Student: The target is an ArsR family transcriptional regulator from Betaproteobacteria.

Target sequence: MKYVDVTRAILEALAAVHPRGIHAEALAALVSCEEPALRKELWLLKETGAVERSGATEVCITNAAMRTLRRSPPQT

Starting antibody Fv: VH: EVKLVESGGGLGQPGGSLRLSCATSGFTSDDGLMNWARQPPGKALEWLGFILTPDGEATTEYSASVKGRFTISRDNSQGILYLQMNTLRAEDSATYYCARVQNRALHYWGQGTSVTVSS VL: DVLMTQTPLSLPVSLGDQASISCRFSQSLLHVDGNNYLEWYLQKSGQSPKLLIYKSSNRFSGVPDRFSGSGSGTDFTLKISRVEAEDLGVYYCFQSIFSPNTFGGGTKLEIK

The two are predicted to dock like this:
Amino acid sequence: MKYVDVTRAILEALAAVHPRGIHAEALAALVSCEEPALRKELWLLKETGAVERSGATEVCITNAAMRTLRRSPPQT
Amino acid sequence: EVKLVESGGGLGQPGGSLRLSCATSGFTSDDGLMNWARQPPGKALEWLGFILTPDGEATTEYSASVKGRFTISRDNSQGILYLQMNTLRAEDSATYYCARVQNRALHYWGQGTSVTVSS
Amino acid sequence: DVLMTQTPLSLPVSLGDQASISCRFSQSLLHVDGNNYLEWYLQKSGQSPKLLIYKSSNRFSGVPDRFSGSGSGTDFTLKISRVEAEDLGVYYCFQSIFSPNTFGGGTKLEIK
């Protein structure tokens, strides 16, 4: 399995609800990935400042990561 | 300062068990992405698996060579990482290292602990 | 599983020579963030591995500028412009983009 596909799905799902967060359990269902891959990528995203905890059970994308996503190549 | 020290190596018998420890310092009960790797004498490094405990529940993954025989666990209150090695084989003879991920790389390594399984 | 090939297995040199080590993959290491997560480690005799290069081309703190990493996607190279005695040992590439994570087979840099 490629962890990179999980990373893209996580960031896009969180960006869609920014500045709100998503429950980790709901995020797993949205991303349709295996639990170990999701947990590993979330930890790495938190370590690098792309994602942060919001309350006890939610995670949200940071403003810094939102700016990075907005600089992503156009879909055209 | 982060420091990793492995222990618990020694002589094992085929079919037997050993438990390795990795003592961590420079952080207390912080949850980090931790790996085990090994190196048989004169051979290449081999990745064995990782553990992550972001909410108190362990998330683990193992290489095919050890899956079902080895178990990685962690006591966050003591800052100790474990490798339980069951059903030992001669090919498990190696130096075992723990390593901690930082910035997606194996930034910190312990000094290693040696395991010899008699043939 | 991704196929991973590190070459050469043994690289005899004279001090002052340039050395070049290759790591190749059957699938791309390019991450969605635009980085190639390929690391190089050096293990000197009797020691633990030490990080040299991360994200394919970034030198870790304290690593001399005679070490350079390059490549992208499936093909990566570590170069040492002028080998010194302290550079001798075994070099490993490593990837963690695919499960299982894998080290290369190693390259022993040694004196002719």

Tutor: The structures and binding effects here may be plausible, but all are computed, not measured.

Student: Numbering each chain sequentially, what does heavy-chain T59F do?

Tutor: It outperforms the starting design in silico and becomes the running best. In CDR-H2, Thr59 packs against the target's Pro36, whereas Phe59 also reaches Glu35 and Arg39. The broad ring probably covers more of this helical surface. Heavy-chain Leu52 also gains contact with Arg39, although heavy-chain Glu57 loses its salt bridge there.

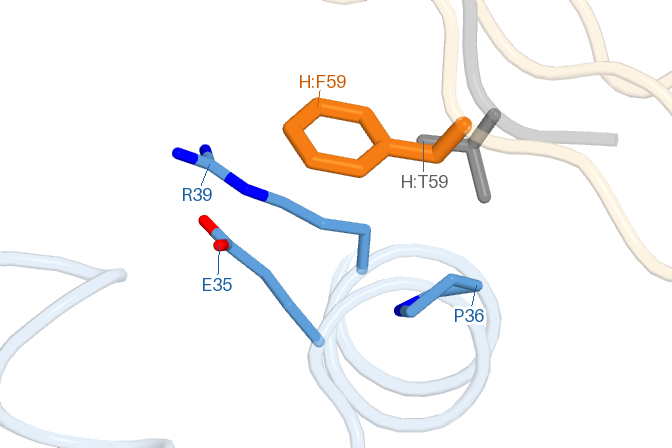
Heavy-chain T59F, with the old side chain in gray, the new one in orange, and the target's Glu35, Pro36 and Arg39 in blue. Dashes in these pictures mark polar contacts in a single prediction; the text counts only contacts that most of the models share.

Student: What about heavy-chain F59T with light-chain V32L?

Tutor: This mutant scores below the running best. Thr59 gives up the target's Glu35. In CDR-L1, Leu32 keeps valine's contact with the target's Arg8 and adds Thr7, but loses a backbone hydrogen bond to Ser72. Removing the ring could explain the decline, so leucine's own effect is unclear.

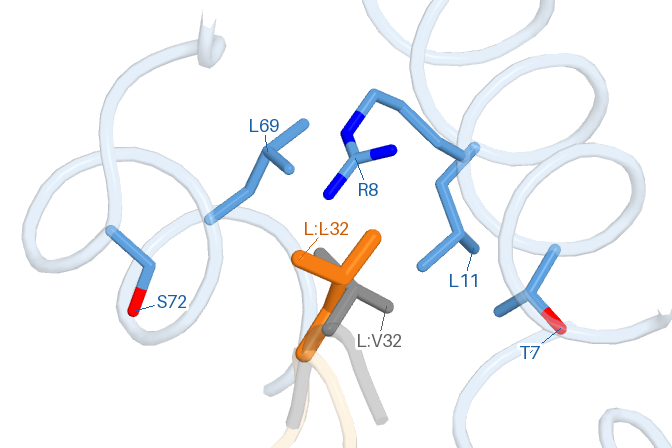
Light-chain V32L near the target's Thr7, Arg8 and Ser72.

Student: And heavy-chain D55S with F59T?

Tutor: The pair is expected to reduce affinity. Neither aspartate nor serine at CDR-H2 position 55 holds a steady contact in this comparison. Thr59 again misses the target's Glu35, making the lost ring the likelier cause.

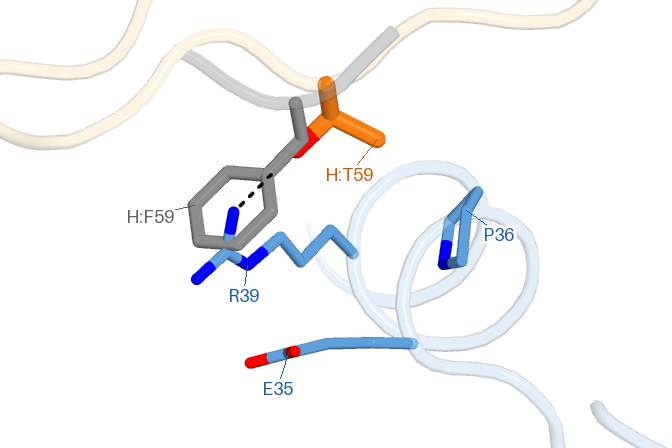
Heavy-chain F59T beside the target's Glu35, Pro36 and Arg39.

Student: How do heavy-chain L52G and R104T fare?

Tutor: They score far below the running best. In CDR-H2, Leu52 rests against the target's Arg39 and Trp43, and glycine keeps neither contact. In CDR-H3, Arg104 pairs with the target's Glu41 and lies against Leu44, while the short, neutral threonine only grazes Trp43, Leu44 and Glu47. The pose shifts, and either loss could be responsible.

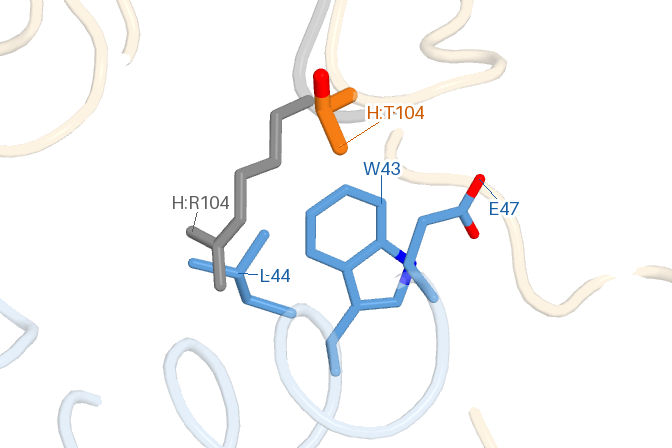
Heavy-chain R104T near the target's Trp43, Leu44 and Glu47, with the old binder laid onto the new pose.

Student: What happens with heavy-chain F59E?

Tutor: It underperforms badly in silico. Glu59 forms a salt bridge with the target's Arg39 and still meets Pro36, but the Glu35 contact goes, as does light-chain Ser96's backbone hydrogen bond to the target's Lys40. A charge pair apparently cannot replace the ring's packing, and the nearby Glu35 may repel another acid.

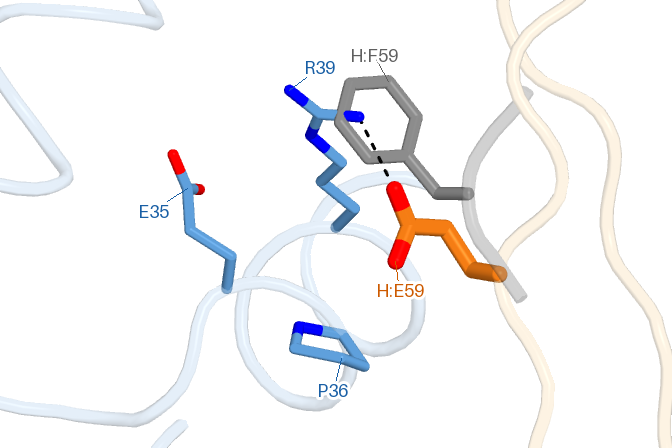
Heavy-chain F59E with the target's Glu35, Pro36 and Arg39.

Student: And light-chain N101Y?

Tutor: That substitution is expected to reduce affinity. Asn101 in CDR-L3 has no steady contact, and tyrosine merely brushes the target's Lys40. Meanwhile, heavy-chain Glu61 loses its hydrogen bond to the target's Tyr3, and light-chain Ser96 and Ile97 lose hold of Lys40 and Val4, respectively. The added bulk may disturb its neighbors.

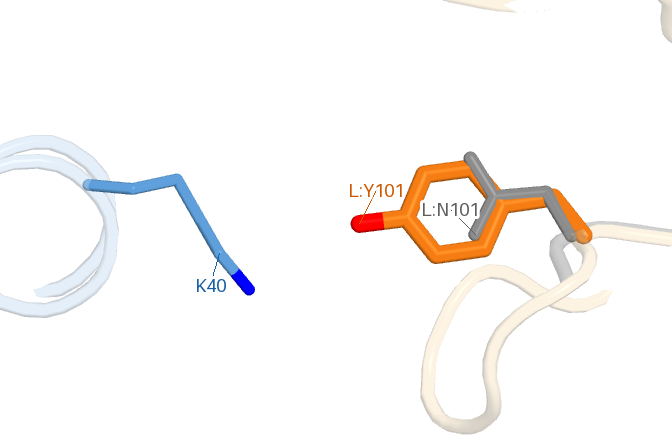
Light-chain N101Y near the target's Lys40, with the old binder laid onto the new pose.

Student: What comes of heavy-chain D55Y with light-chain H31N?

Tutor: The mutant scores below the running best. Tyr55 gains packing against the target's Arg53, but in CDR-L1, histidine's contact with the target's Thr7 dwindles to asparagine's faint touch on Thr7 and Glu41. Hydrogen bonds to the target's Tyr3 and Ser72 also disappear. These losses may outweigh the gain, though neither substitution is isolated.

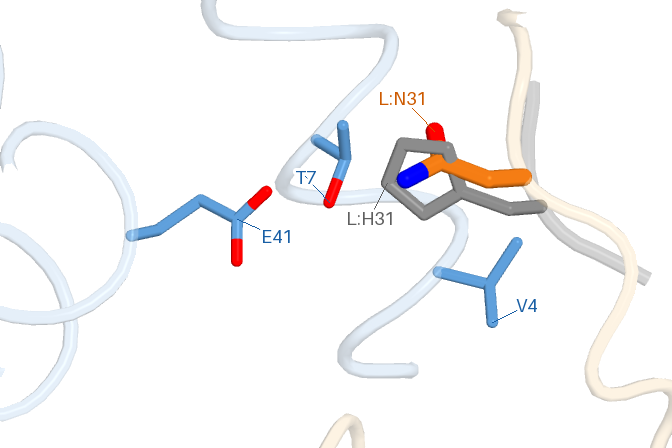
Light-chain H31N near the target's Val4, Thr7 and Glu41.

Student: How about heavy-chain L52V with light-chain F98H?

Tutor: Together they outperform the running best in silico, and both are carried forward. The smaller Val52 keeps leucine's nonpolar packing on the target's Arg39 and Trp43. In CDR-L3, Phe98 lies against the target's Lys2, while His98 has no steady partner here. Some contacts with the target's Tyr3 and Val4 also go, so the contacts do not explain the improvement.

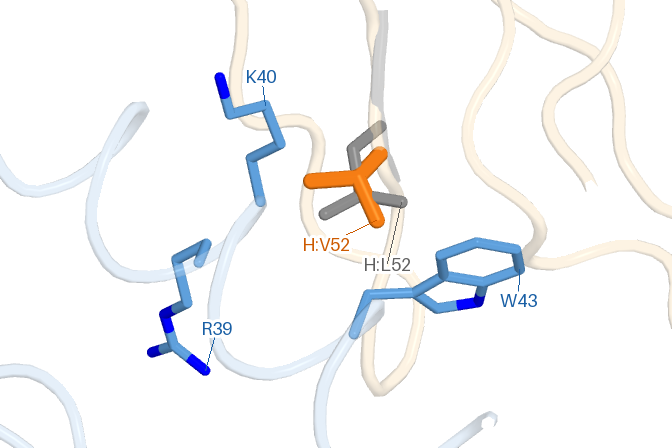
Heavy-chain L52V beside the target's Arg39, Lys40 and Trp43.

Student: What do heavy-chain L33N and light-chain S99R do?

Tutor: They score far below the running best, and no reliable pose emerges. Before the change, Leu33 in CDR-H1 nestles against the target's Lys40, Trp43 and Leu44, while Ser99 in CDR-L3 skims Ala37. Polar asparagine may suit that greasy patch poorly, or arginine may be repelled by Lys40, but both explanations are tentative.

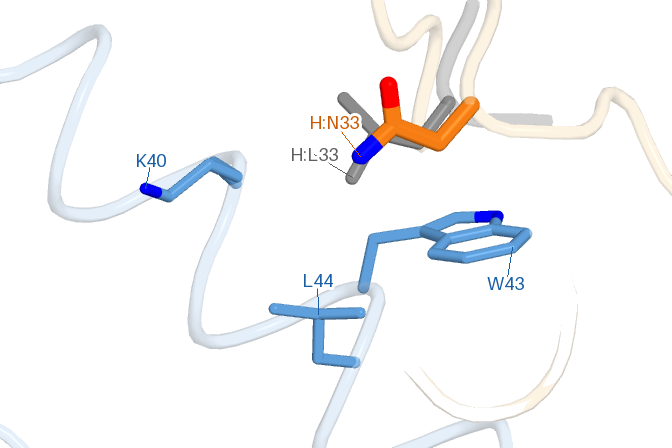
Heavy-chain L33N near the target's Lys40, Trp43 and Leu44, with the mutant laid onto the earlier design's pose.

Student: And heavy-chain D31E with G32L?

Tutor: This CDR-H1 pair underperforms in silico. Both original residues only graze the target's Trp43, as does Leu32. The longer Glu31 reaches the target's Lys46 for a salt bridge and makes a backbone hydrogen bond to Trp43. However, light-chain His31 and Ser96 lose hydrogen bonds to the target's Glu41 and Lys40, respectively, perhaps outweighing those gains.

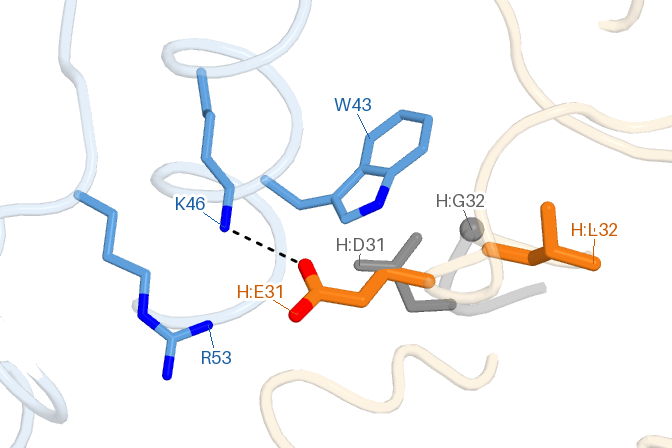
Heavy-chain D31E and G32L with the target's Trp43, Lys46 and Arg53.

Student: What about heavy-chain V52F with F59Y?

Tutor: They are expected to reduce affinity sharply. Phe52 adds the target's Lys40 to valine's contacts, while Tyr59 leaves Glu35 and Arg39 for Ala37 and Lys40, keeping Pro36. The pose moves, and heavy-chain Asp55 loses a salt bridge to the target's Arg53. Enlarging both side chains may crowd CDR-H2 against the helix.

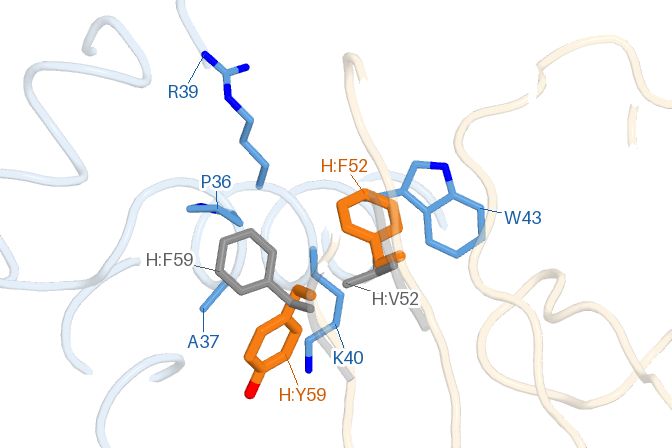
Heavy-chain V52F and F59Y near the target's Pro36, Arg39, Lys40 and Trp43, with the old binder laid onto the new pose.

Student: How does heavy-chain F59I fare with light-chain N101E?

Tutor: It scores below the running best. Glu101 turns a faint contact with the target's Lys40 into a salt bridge, but Ile59 misses Glu35, and heavy-chain Val52 loses Arg39. Nonpolar character alone may not replace a flat ring, though the glutamate could share the blame.

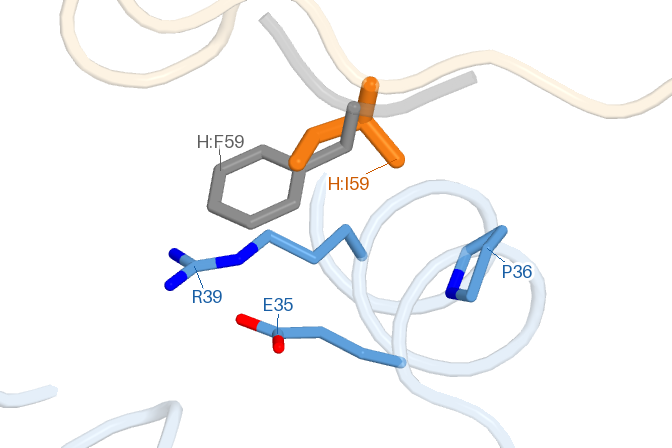
Heavy-chain F59I against the target's Glu35, Pro36 and Arg39.

Student: And heavy-chain G32V with F59Y?

Tutor: These underperform in silico. Val32, like glycine, hardly reaches the target's Trp43. Tyr59 again trades Glu35 and Arg39 for Ala37 and Lys40 as the pose shifts. Seeing this in both tyrosine mutants suggests that the extra hydroxyl does not fit where phenylalanine sits, although tyrosine is not tested alone.

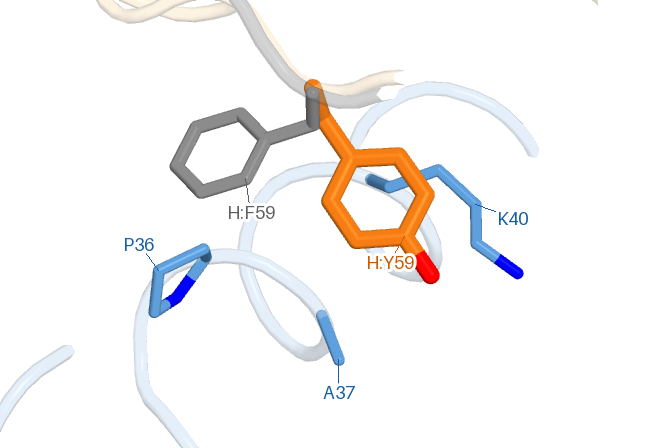
Heavy-chain F59Y near the target's Pro36, Ala37 and Lys40, with the old binder laid onto the new pose.

Student: What happens with heavy-chain F59T and R104H?

Tutor: The mutant scores far below the running best, with no dependable pose from which to read contacts. It removes both the ring and the arginine that pairs with the target's Glu41. Other F59T mutants decline less, hinting that the shorter, mostly neutral histidine is a poor stand-in for arginine.

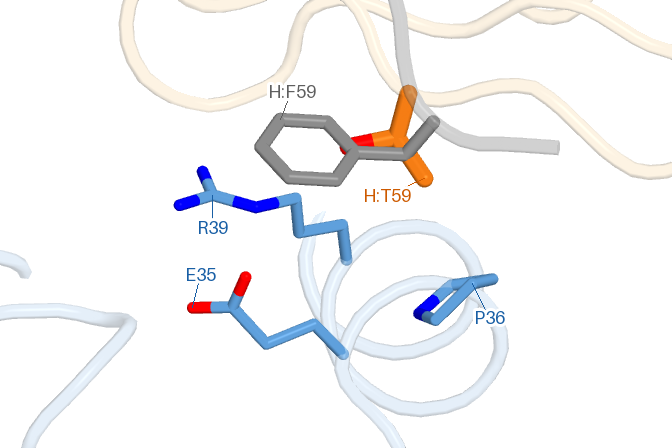
Heavy-chain F59T with the target's Glu35, Pro36 and Arg39.

Student: What about heavy-chain P54D with light-chain I97L?

Tutor: The pair is expected to enhance affinity, and both substitutions join the running best. In CDR-H2, Asp54 keeps proline's packing on the target's Arg39 and adds salt bridges to Arg39 and Lys46. Heavy-chain Asp55 now pairs with Arg39 too. In CDR-L3, Leu97 lightly touches the target's Thr7 and Glu41, where isoleucine has no steady contact. Light-chain Ser99 gains a hydrogen bond to the target's Lys40, while light-chain His31 and Ser96 lose theirs to Glu41 and Lys40. Matching acids to a basic patch plausibly helps, but the credit cannot be divided.

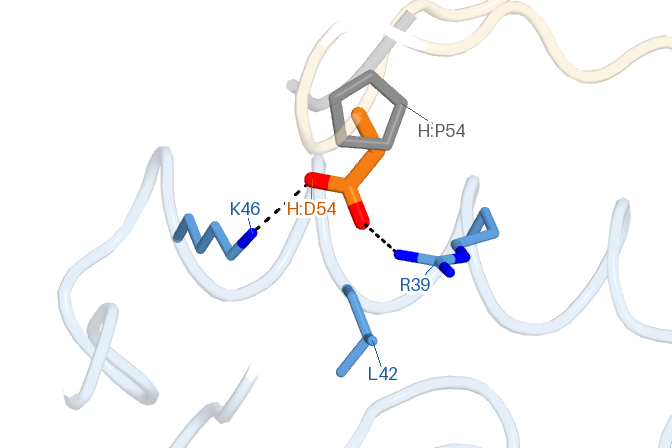
Heavy-chain P54D beside the target's Arg39, Leu42 and Lys46.

Student: And heavy-chain G32A with N103K?

Tutor: They score about level with the running best and are not kept. Ala32 skims the target's Trp43 just as glycine does. In CDR-H3, Lys103 retains asparagine's backbone hydrogen bond to the target's Glu47, which may explain why the side chain matters little.

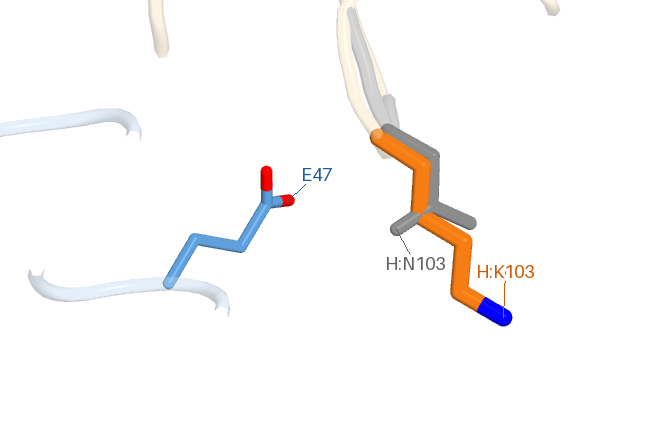
Heavy-chain N103K near the target's Glu47.

Student: What does light-chain S99D do?

Tutor: It is expected to leave affinity essentially unchanged, so serine stays. Serine's hydrogen bond to the target's Lys40 becomes a salt bridge. The cost of stripping water from the charges may cancel the added attraction.

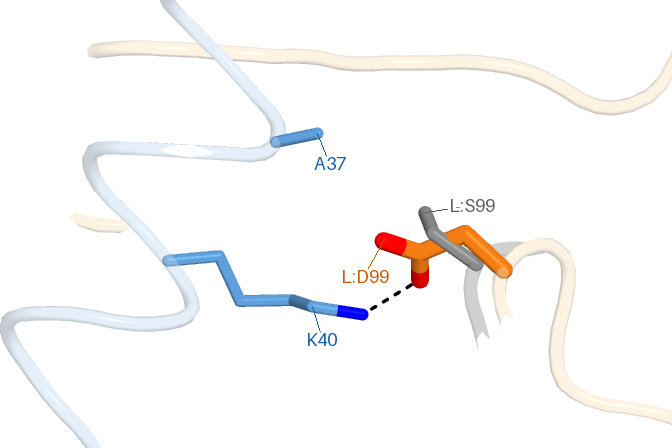
Light-chain S99D with the target's Ala37 and Lys40.

Student: Which design is best overall?

Tutor: The one carrying heavy-chain L52V, P54D and T59F with light-chain I97L and F98H. It scores far above the start, with moderate confidence in its predicted interface.

Its sequence is: VH: EVKLVESGGGLGQPGGSLRLSCATSGFTSDDGLMNWARQPPGKALEWLGFIVTDDGEAFTEYSASVKGRFTISRDNSQGILYLQMNTLRAEDSATYYCARVQNRALHYWGQGTSVTVSS VL: DVLMTQTPLSLPVSLGDQASISCRFSQSLLHVDGNNYLEWYLQKSGQSPKLLIYKSSNRFSGVPDRFSGSGSGTDFTLKISRVEAEDLGVYYCFQSLHSPNTFGGGTKLEIK

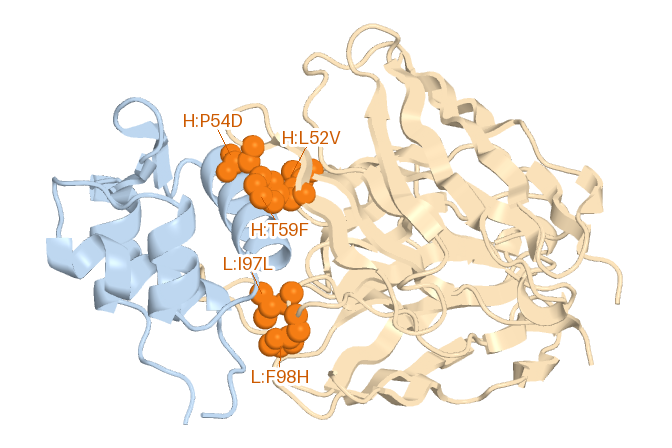
The final complex, with the target in pale blue, the binder in pale orange, and side chains that differ from the start as orange spheres.

Student: So what does this target want from a binder?

Tutor: The predictions favor nonpolar packing along the target's helix from Glu35 to Glu47, flanked by complementary charges. The clearest preference is heavy-chain Phe59 over Glu35, Pro36 and Arg39. Heavy-chain Leu33, Phe50 and a modestly sized Val52 extend that packing across Lys40, Trp43 and Leu44.

Around this core, the favored design sets heavy-chain Asp54 and Asp55 against the target's basic Arg39, Lys46 and Arg53, and the long, positive heavy-chain Arg104 against Glu41 and Leu44. Heavy-chain position 103 holds Glu47 through its backbone and accepts asparagine or lysine. Light-chain His31 and Val32 cover the target's Thr7 and Arg8, His98 bonds to Val4's backbone, and either serine or aspartate at 99 suits Lys40.

The predictions argue against replacing heavy-chain Phe59 or putting tyrosine at light-chain 101. Less certainly, since these come from paired substitutions, they disfavor glycine or phenylalanine at heavy-chain 52, asparagine at heavy-chain 33, arginine at light-chain 99, and losing heavy-chain Arg104. They give little reason to add a salt bridge at the expense of packing.